# Interface replacements in a minibinder against a YhcH/YjgK/YiaL family protein

The starting design was a helical minibinder of 94 residues that lay across strands and loops of its target, a YhcH/YjgK/YiaL family protein from Chlorobiales. All structures and binding effects described here were computed, not measured.

Target sequence: MILDKVQHADRYFAVHPRFKAAFEFIAKPDVKMLAAGTYQIQDDDLFVIIAEDRAHEHHARLEAHKKYIDIQLTIDGAFDIGWKSLATCQTLERPDDAENDVMLYADAPECQLSLSPGTFAVFFPDDAHAPNAPNTFVKKAIVKVAL

Starting design: GLSEEQRRELRRQLKNIRYRFYYVFRFGLDEEMYEEFQRYLREFAENPNLGTFEPLERAMEEFVEELSSYGSFSYDEFAQFFYQAAEEIRRLLQ

Computed backbone of the complex, before any changes:
Amino acid sequence: MILDKVQHADRYFAVHPRFKAAFEFIAKPDVKMLAAGTYQIQDDDLFVIIAEDRAHEHHARLEAHKKYIDIQLTIDGAFDIGWKSLATCQTLERPDDAENDVMLYADAPECQLSLSPGTFAVFFPDDAHAPNAPNTFVKKAIVKVAL
Amino acid sequence: GLSEEQRRELRRQLKNIRYRFYYVFRFGLDEEMYEEFQRYLREFAENPNLGTFEPLERAMEEFVEELSSYGSFSYDEFAQFFYQAAEEIRRLLQ
């Protein structure tokens, strides 16, 4: 798992061949102006979801992805993401969903990551994460990078 | 059939719809409704036409109604998102 500011994204370009393109897309000032929806950068190999979420009382479950790396950036507002090493998860709630590339676990997170505007987190397949509802509002980018 | 540009736009709309269903589902909402939605989505994606879209659209409408019963989600935002996606899909399938 990586947690950093988008201005430091070049530290991580060598982690994956598509990371430079991913970070260059979400680091552009005009990303704030994009409407909610899905944007293809390199077809299914690299795409981004722009999402706007509001407060609610339900709690996110830990999820993990086998086919994609997640890069999640807060564009506006703020939210927290729970984290736990997948190897330490013990309570599988939903097995692999190949169509959505997701597994769900009922385990409690080990820590919470705070994502303010310009903060990003990278979740690899071994990073279980629970994107919680914001206190009020968040606009975020979720970049999917094919392995 | 659909042009390559139309198929690309259709895939984009399906990703949008899939994300919004999954967003609500990961908070522990109605698993049976989510599974039914996934079945209709797969059937539509494999053979896109108005006949395969109609069950998917009904599942989307049922999902929006379920959200309104919880009261804790912004019903209008979810409804608007699904209605815009459905309208665009119908336009592509004319």

Helix 1 supplied most of the interface. Its Lys15 and Asn16 met target Thr38, its Tyr19 covered a hydrophobic patch, and its Arg26 and Phe27 reached the target segment from His56 to Glu63. Helix 2 faced the target loop around Arg94 and Asn100. Each candidate was made from, and compared with, the best design so far, called the incumbent.

## 1. R26A

Binder Arg26 formed a salt bridge with target Glu63 and lay against Pro131. With alanine in its place, predicted affinity decreased. The candidate could not be docked reliably, plausibly because alanine offered neither the charge nor the reach.

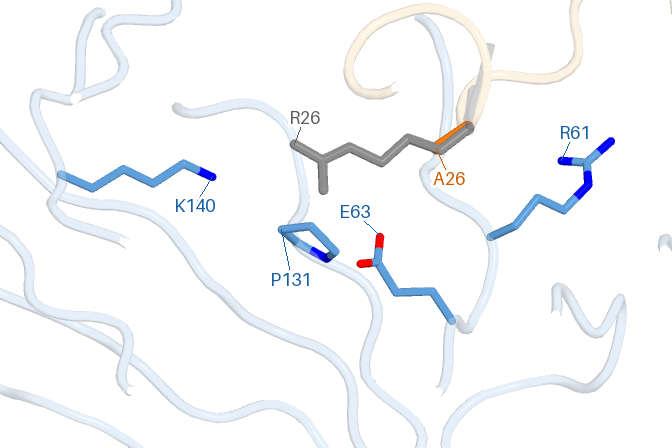
R26A beside target Glu63 and Pro131, with the old side chain gray, the new one orange and target residues blue. In every panel, a dashed line is a polar contact in that particular model; the text counts only contacts that most of the models share.

## 2. S72N

Ser72, in a binder loop, touched target His56. The asparagine candidate ranked higher and became the incumbent. Asn72 touched the same histidine, so the contacts did not explain the gain.

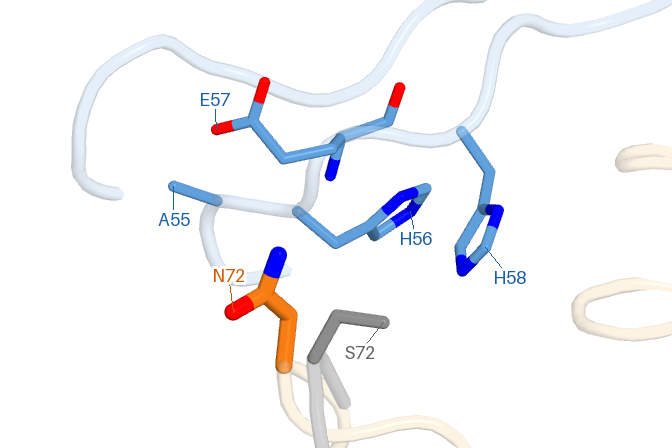
S72N beside target His56 and Glu57.

## 3. Y19H/F27L/N72D

Binder Tyr19 covered target Ile49, Ala51 and Ile142, while binder Phe27 and Asn72 met the target's His56 loop. Replacing all three had a strongly negative predicted effect. No dependable complex emerged, and this candidate alone could not apportion the blame.

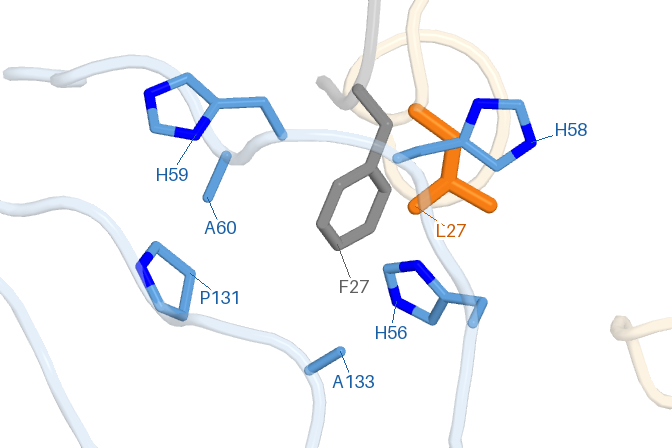
F27L among target His56, His58, His59 and Ala60.

## 4. Y22R/R42K/S74H

Binder Tyr22 hydrogen-bonded to target Glu63, Arg42 paired with target Glu99, and the loop residue Ser74 had no steady partner. The candidate scored far above the incumbent, and all three replacements were carried forward.

Arg22 bonded to the backbone of target Asn100, Lys42 stayed against target Glu99, and His74 reached target Arg54. Binder Arg11 and Arg12 also engaged target Asp43 and Gln40, respectively. Helix 1 may have settled more favorably, but no single replacement could be credited.

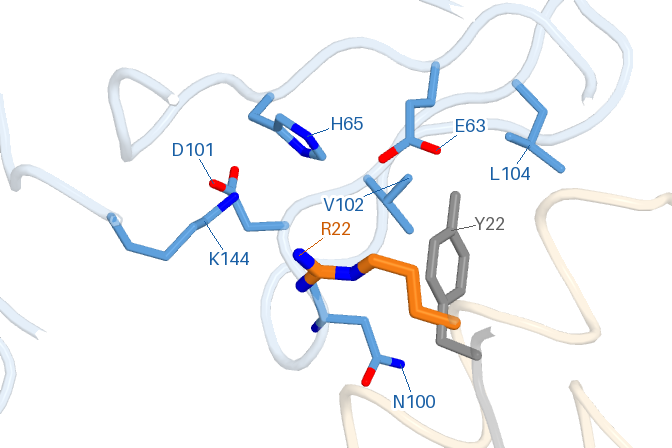
Y22R near target Glu63, Asn100 and Lys144.

## 5. F27L

Binder Phe27 nestled among target His56, His58, His59 and Ala60. Leucine alone was predicted to be very harmful and left the binding mode unresolved. This histidine-rich loop probably favored a flat aromatic ring over a branched aliphatic group.

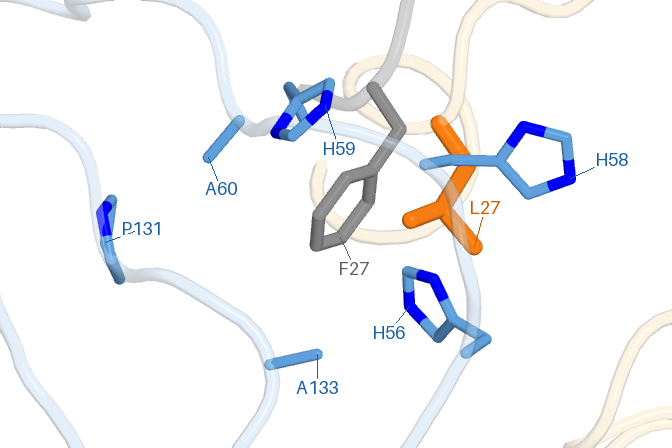
F27L, laid onto the earlier design's pose, near target His56, His58 and His59.

## 6. K42Y

Lys42, on binder helix 2, rested against target Glu99. Tyrosine sharply decreased predicted affinity. It only grazed Glu99, and distant bonds from helix 1 to target Asp43 and Gln40 disappeared. A flexible cation likely suited this acidic neighbor better than a bulky ring.

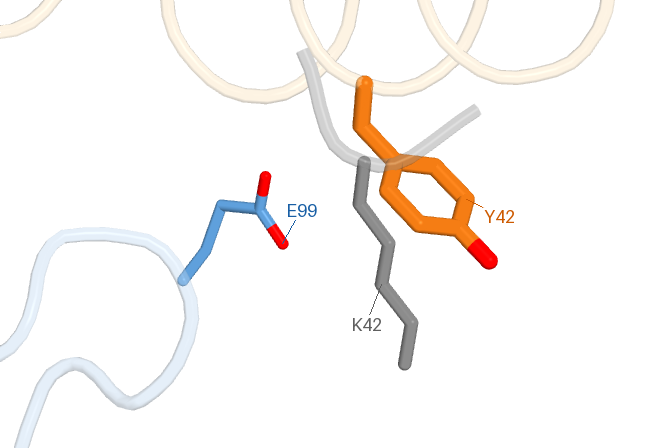
K42Y beside target Glu99.

## 7. R11L

Arg11, on binder helix 1, formed a salt bridge with target Asp43. The leucine candidate ranked far lower and had no reliable placement. Because leucine cannot pair with a carboxylate, this end of the helix may have lost an anchor.

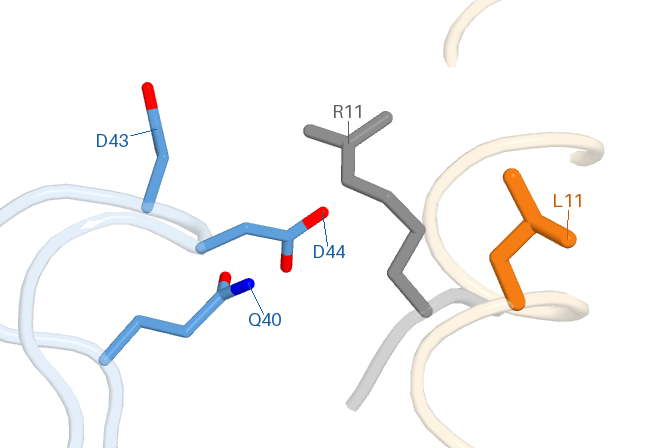
R11L near target Gln40, Asp43 and Asp44.

## 8. F81W

Phe81, on binder helix 4, touched target Ala36. The predicted effect of tryptophan was strongly negative, and the binder's position became uncertain. The larger ring may have crowded either the interface or the binder's own helices.

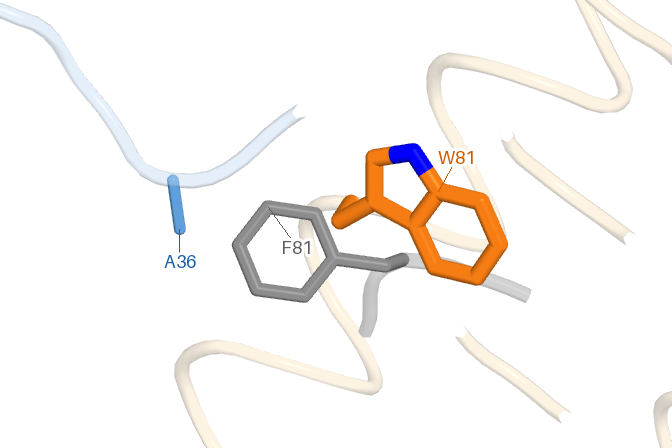
F81W beside target Ala36.

## 9. E31P/H74N/F81Y

Binder Glu31, His74 and Phe81 contacted target Arg94, Arg54 and Ala36, respectively. Together the replacements were predicted to be harmless but brought no gain, so the incumbent stayed. Each new residue kept its predecessor's partner, which may explain the tolerance, although the salt bridge from binder Arg11 to target Asp43 was lost.

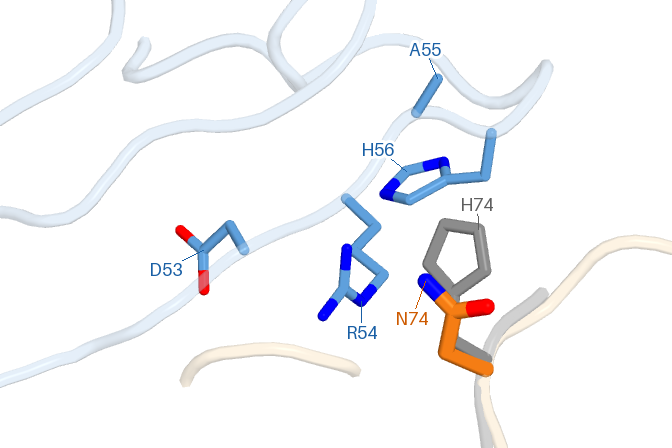
H74N beside target Asp53 and Arg54.

## 10. Y70W

Tyr70, in a binder loop, only brushed target His58. With tryptophan, the candidate scored far below the incumbent. Trp70 met His58 more fully, but helix 1 lost bonds to target Asp43 and Gln40, suggesting that the local gain unsettled the other end of the interface.

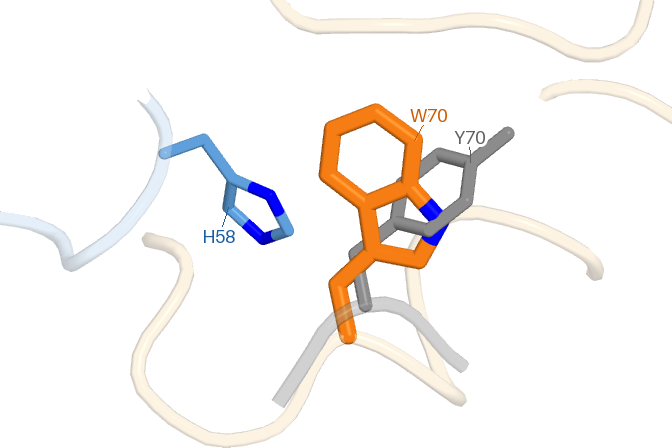
Y70W beside target His58.

## 11. Q38S

Gln38, on binder helix 2, lay against target Asp97 and hydrogen-bonded to it. Serine increased predicted affinity and was retained. Ser38 bonded to both Asp97 and Asn100 of the target, and binder Asn72 gained a bond to target Glu57. The short hydroxyl side chain apparently fitted this polar loop better.

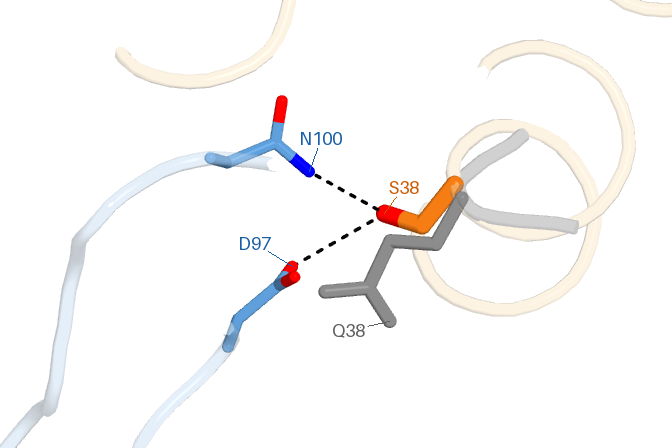
Q38S near target Asp97 and Asn100.

## 12. F27L

In the new incumbent, Phe27 sat in the target's histidine-rich loop, also touching target Ala133 and bonding through its backbone to target Arg61. Leucine again ranked far lower. The complex was again poorly defined, reinforcing the inference that the ring mattered.

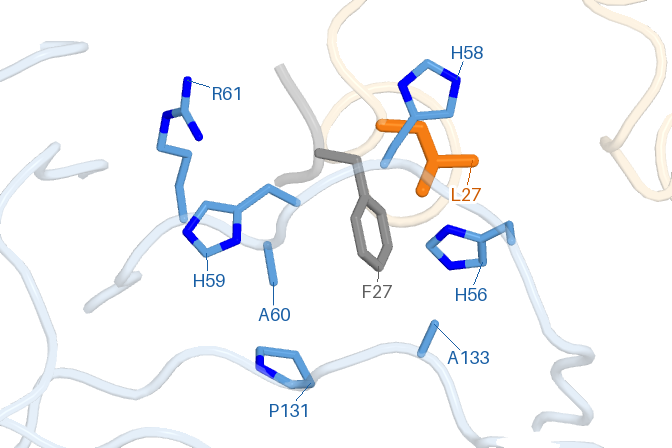
F27L near target His56, His58, Arg61 and Ala133.

## 13. K15G

Binder Lys15 lay across target Thr38 and Phe47, hydrogen-bonded to Gln40 and formed a salt bridge with Asp44. Glycine was predicted to be severely harmful. It kept only a marginal contact with Thr38, and nearby binder arginines lost bonds too. Besides removing the side chain, glycine may have loosened helix 1.

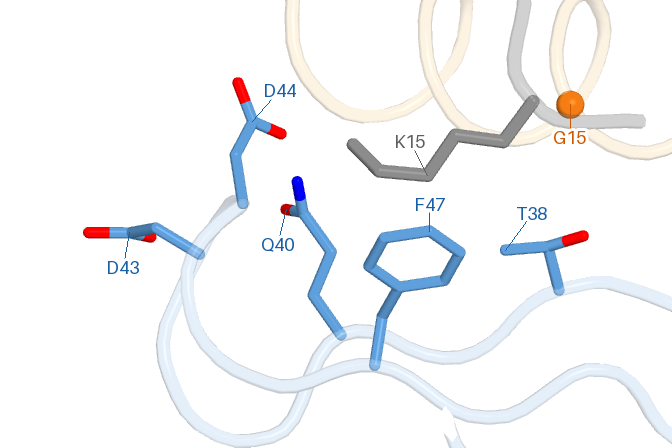
K15G near target Thr38, Gln40, Asp44 and Phe47.

## 14. L29K/E31Y/F73Y

Binder Leu29 and Phe73 touched target His58 and His56, respectively, while binder Glu31 sat near the like charge of target Glu93. The combination greatly decreased predicted affinity. No trustworthy arrangement was found, and the contributions of the three replacements could not be separated.

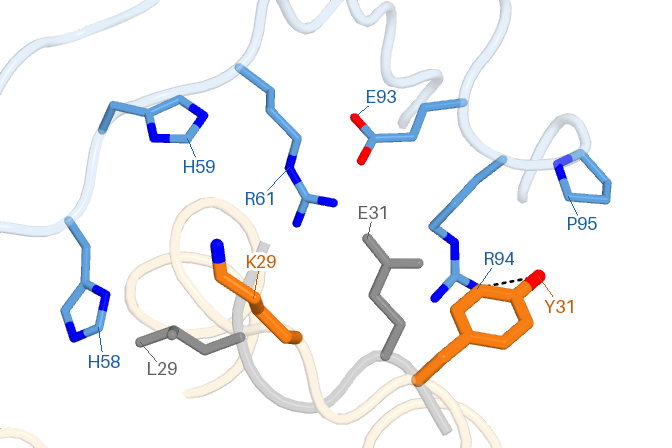
E31Y and L29K near target His58, Glu93 and Arg94.

## 15. K15E

This replacement reversed the charge of binder Lys15, the partner of target Asp44. The candidate ranked lower. Glu15 lost the bonds to target Asp44 and Gln40 but still lay against Thr38 and Phe47, which may explain why it cost less than glycine.

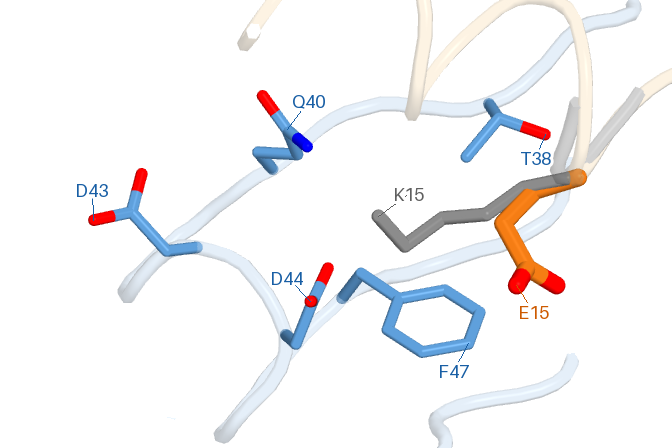
K15E near target Thr38, Asp44 and Phe47.

## 16. R20F

Arg20, on binder helix 1, had no lasting contact with the target. Phenylalanine was predicted to be helpful, and the candidate became the incumbent. Phe20 had no steady partner either, but binder Arg8 and Lys15 gained contacts with target Gln40. The benefit was presumably indirect, perhaps arising from packing within the binder.

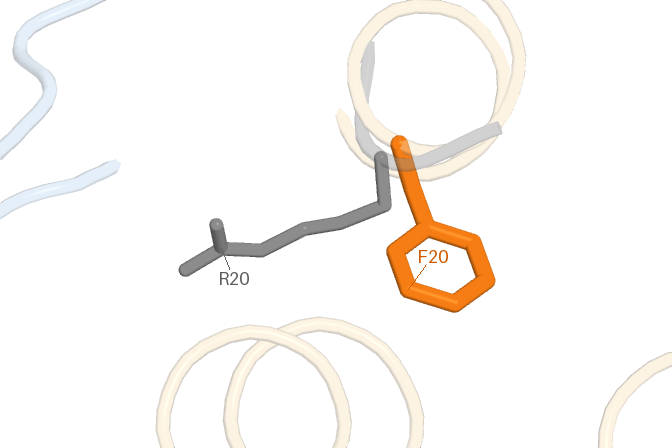
R20F, with no target residue close enough to be drawn.

## 17. Y19H

Binder Tyr19 covered target Ile49, Ala51 and Ile142. Histidine left predicted affinity essentially unchanged and was not adopted. His19 touched only Ile49, suggesting that a smaller ring sufficed on this patch, at least in this background.

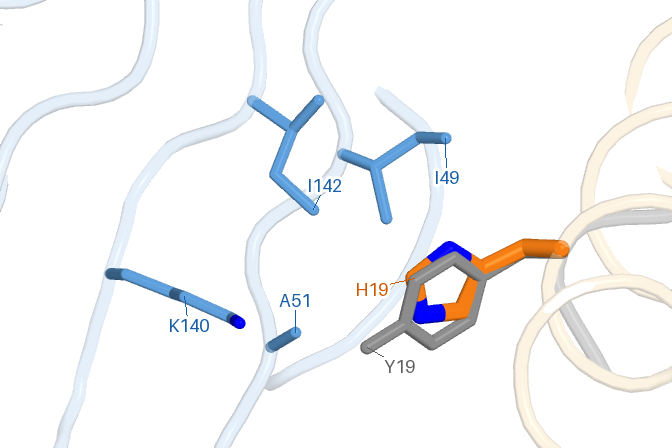
Y19H near target Ile49, Ala51 and Ile142.

## 18. R26M/E31D/F73Y

Binder Arg26 and Glu31 formed salt bridges with target Glu63 and Arg61, respectively, and binder Phe73 touched target His56. The candidate scored below the incumbent. Met26 only skimmed the target, Asp31 switched to target Arg94, and Tyr73 lost steady contact. Binder Arg22 took over the pairing with Glu63 but gave up target Asn100. Losing Arg26 plausibly contributed, as in R26A, although it was not isolated here.

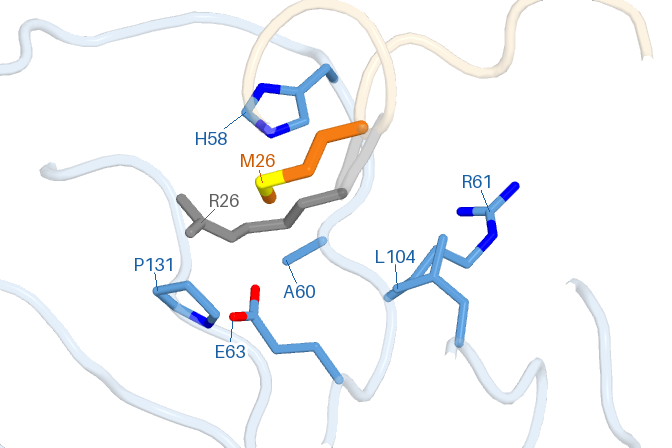
R26M near target Arg61, Glu63 and Pro131.

## The final design and the target's preferences

The best design was candidate 16, which carried R20F/Y22R/Q38S/R42K/S72N/S74H. It ranked far higher than the starting design, and its interface was modelled with confidence.

Final design: GLSEEQRRELRRQLKNIRYFFRYVFRFGLDEEMYEEFSRYLKEFAENPNLGTFEPLERAMEEFVEELSSYGNFHYDEFAQFFYQAAEEIRRLLQ

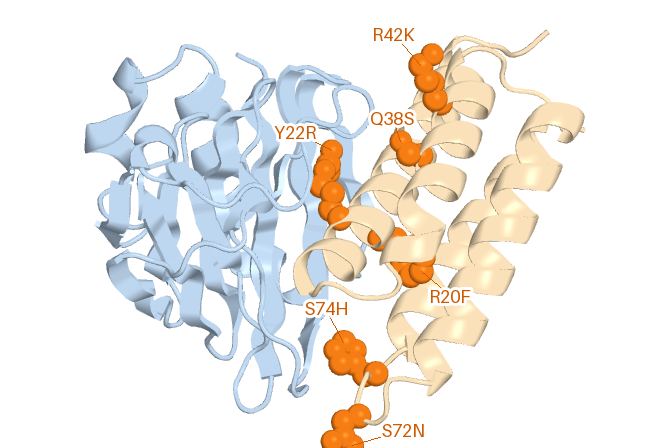
The final complex, with the target pale blue, the binder pale orange and side chains that differ from the start as orange spheres.

The predictions favored a binder held at both ends of helix 1. At one end, they preferred long, positive side chains at positions 11 and 15, opposite target Asp43 and Asp44. At the other, they preferred Arg26 against target Glu63 and aromatic Phe27 in the histidine-rich loop. Between these anchors, position 19 accepted tyrosine or histidine.

On helix 2, the predictions favored a small hydrogen-bonding residue at position 38 and a cation at 42, facing the target's acidic loop. Binder Asn72 and Phe20 each helped for less evident reasons, whereas Arg22, Lys42 and His74 were supported only as a group.

The replacements predicted to weaken binding, and so to be avoided, were those that removed the positive charge at binder positions 11, 15 or 26, put leucine at 27 or tyrosine at 42, or enlarged the ring at 70 or 81 to tryptophan.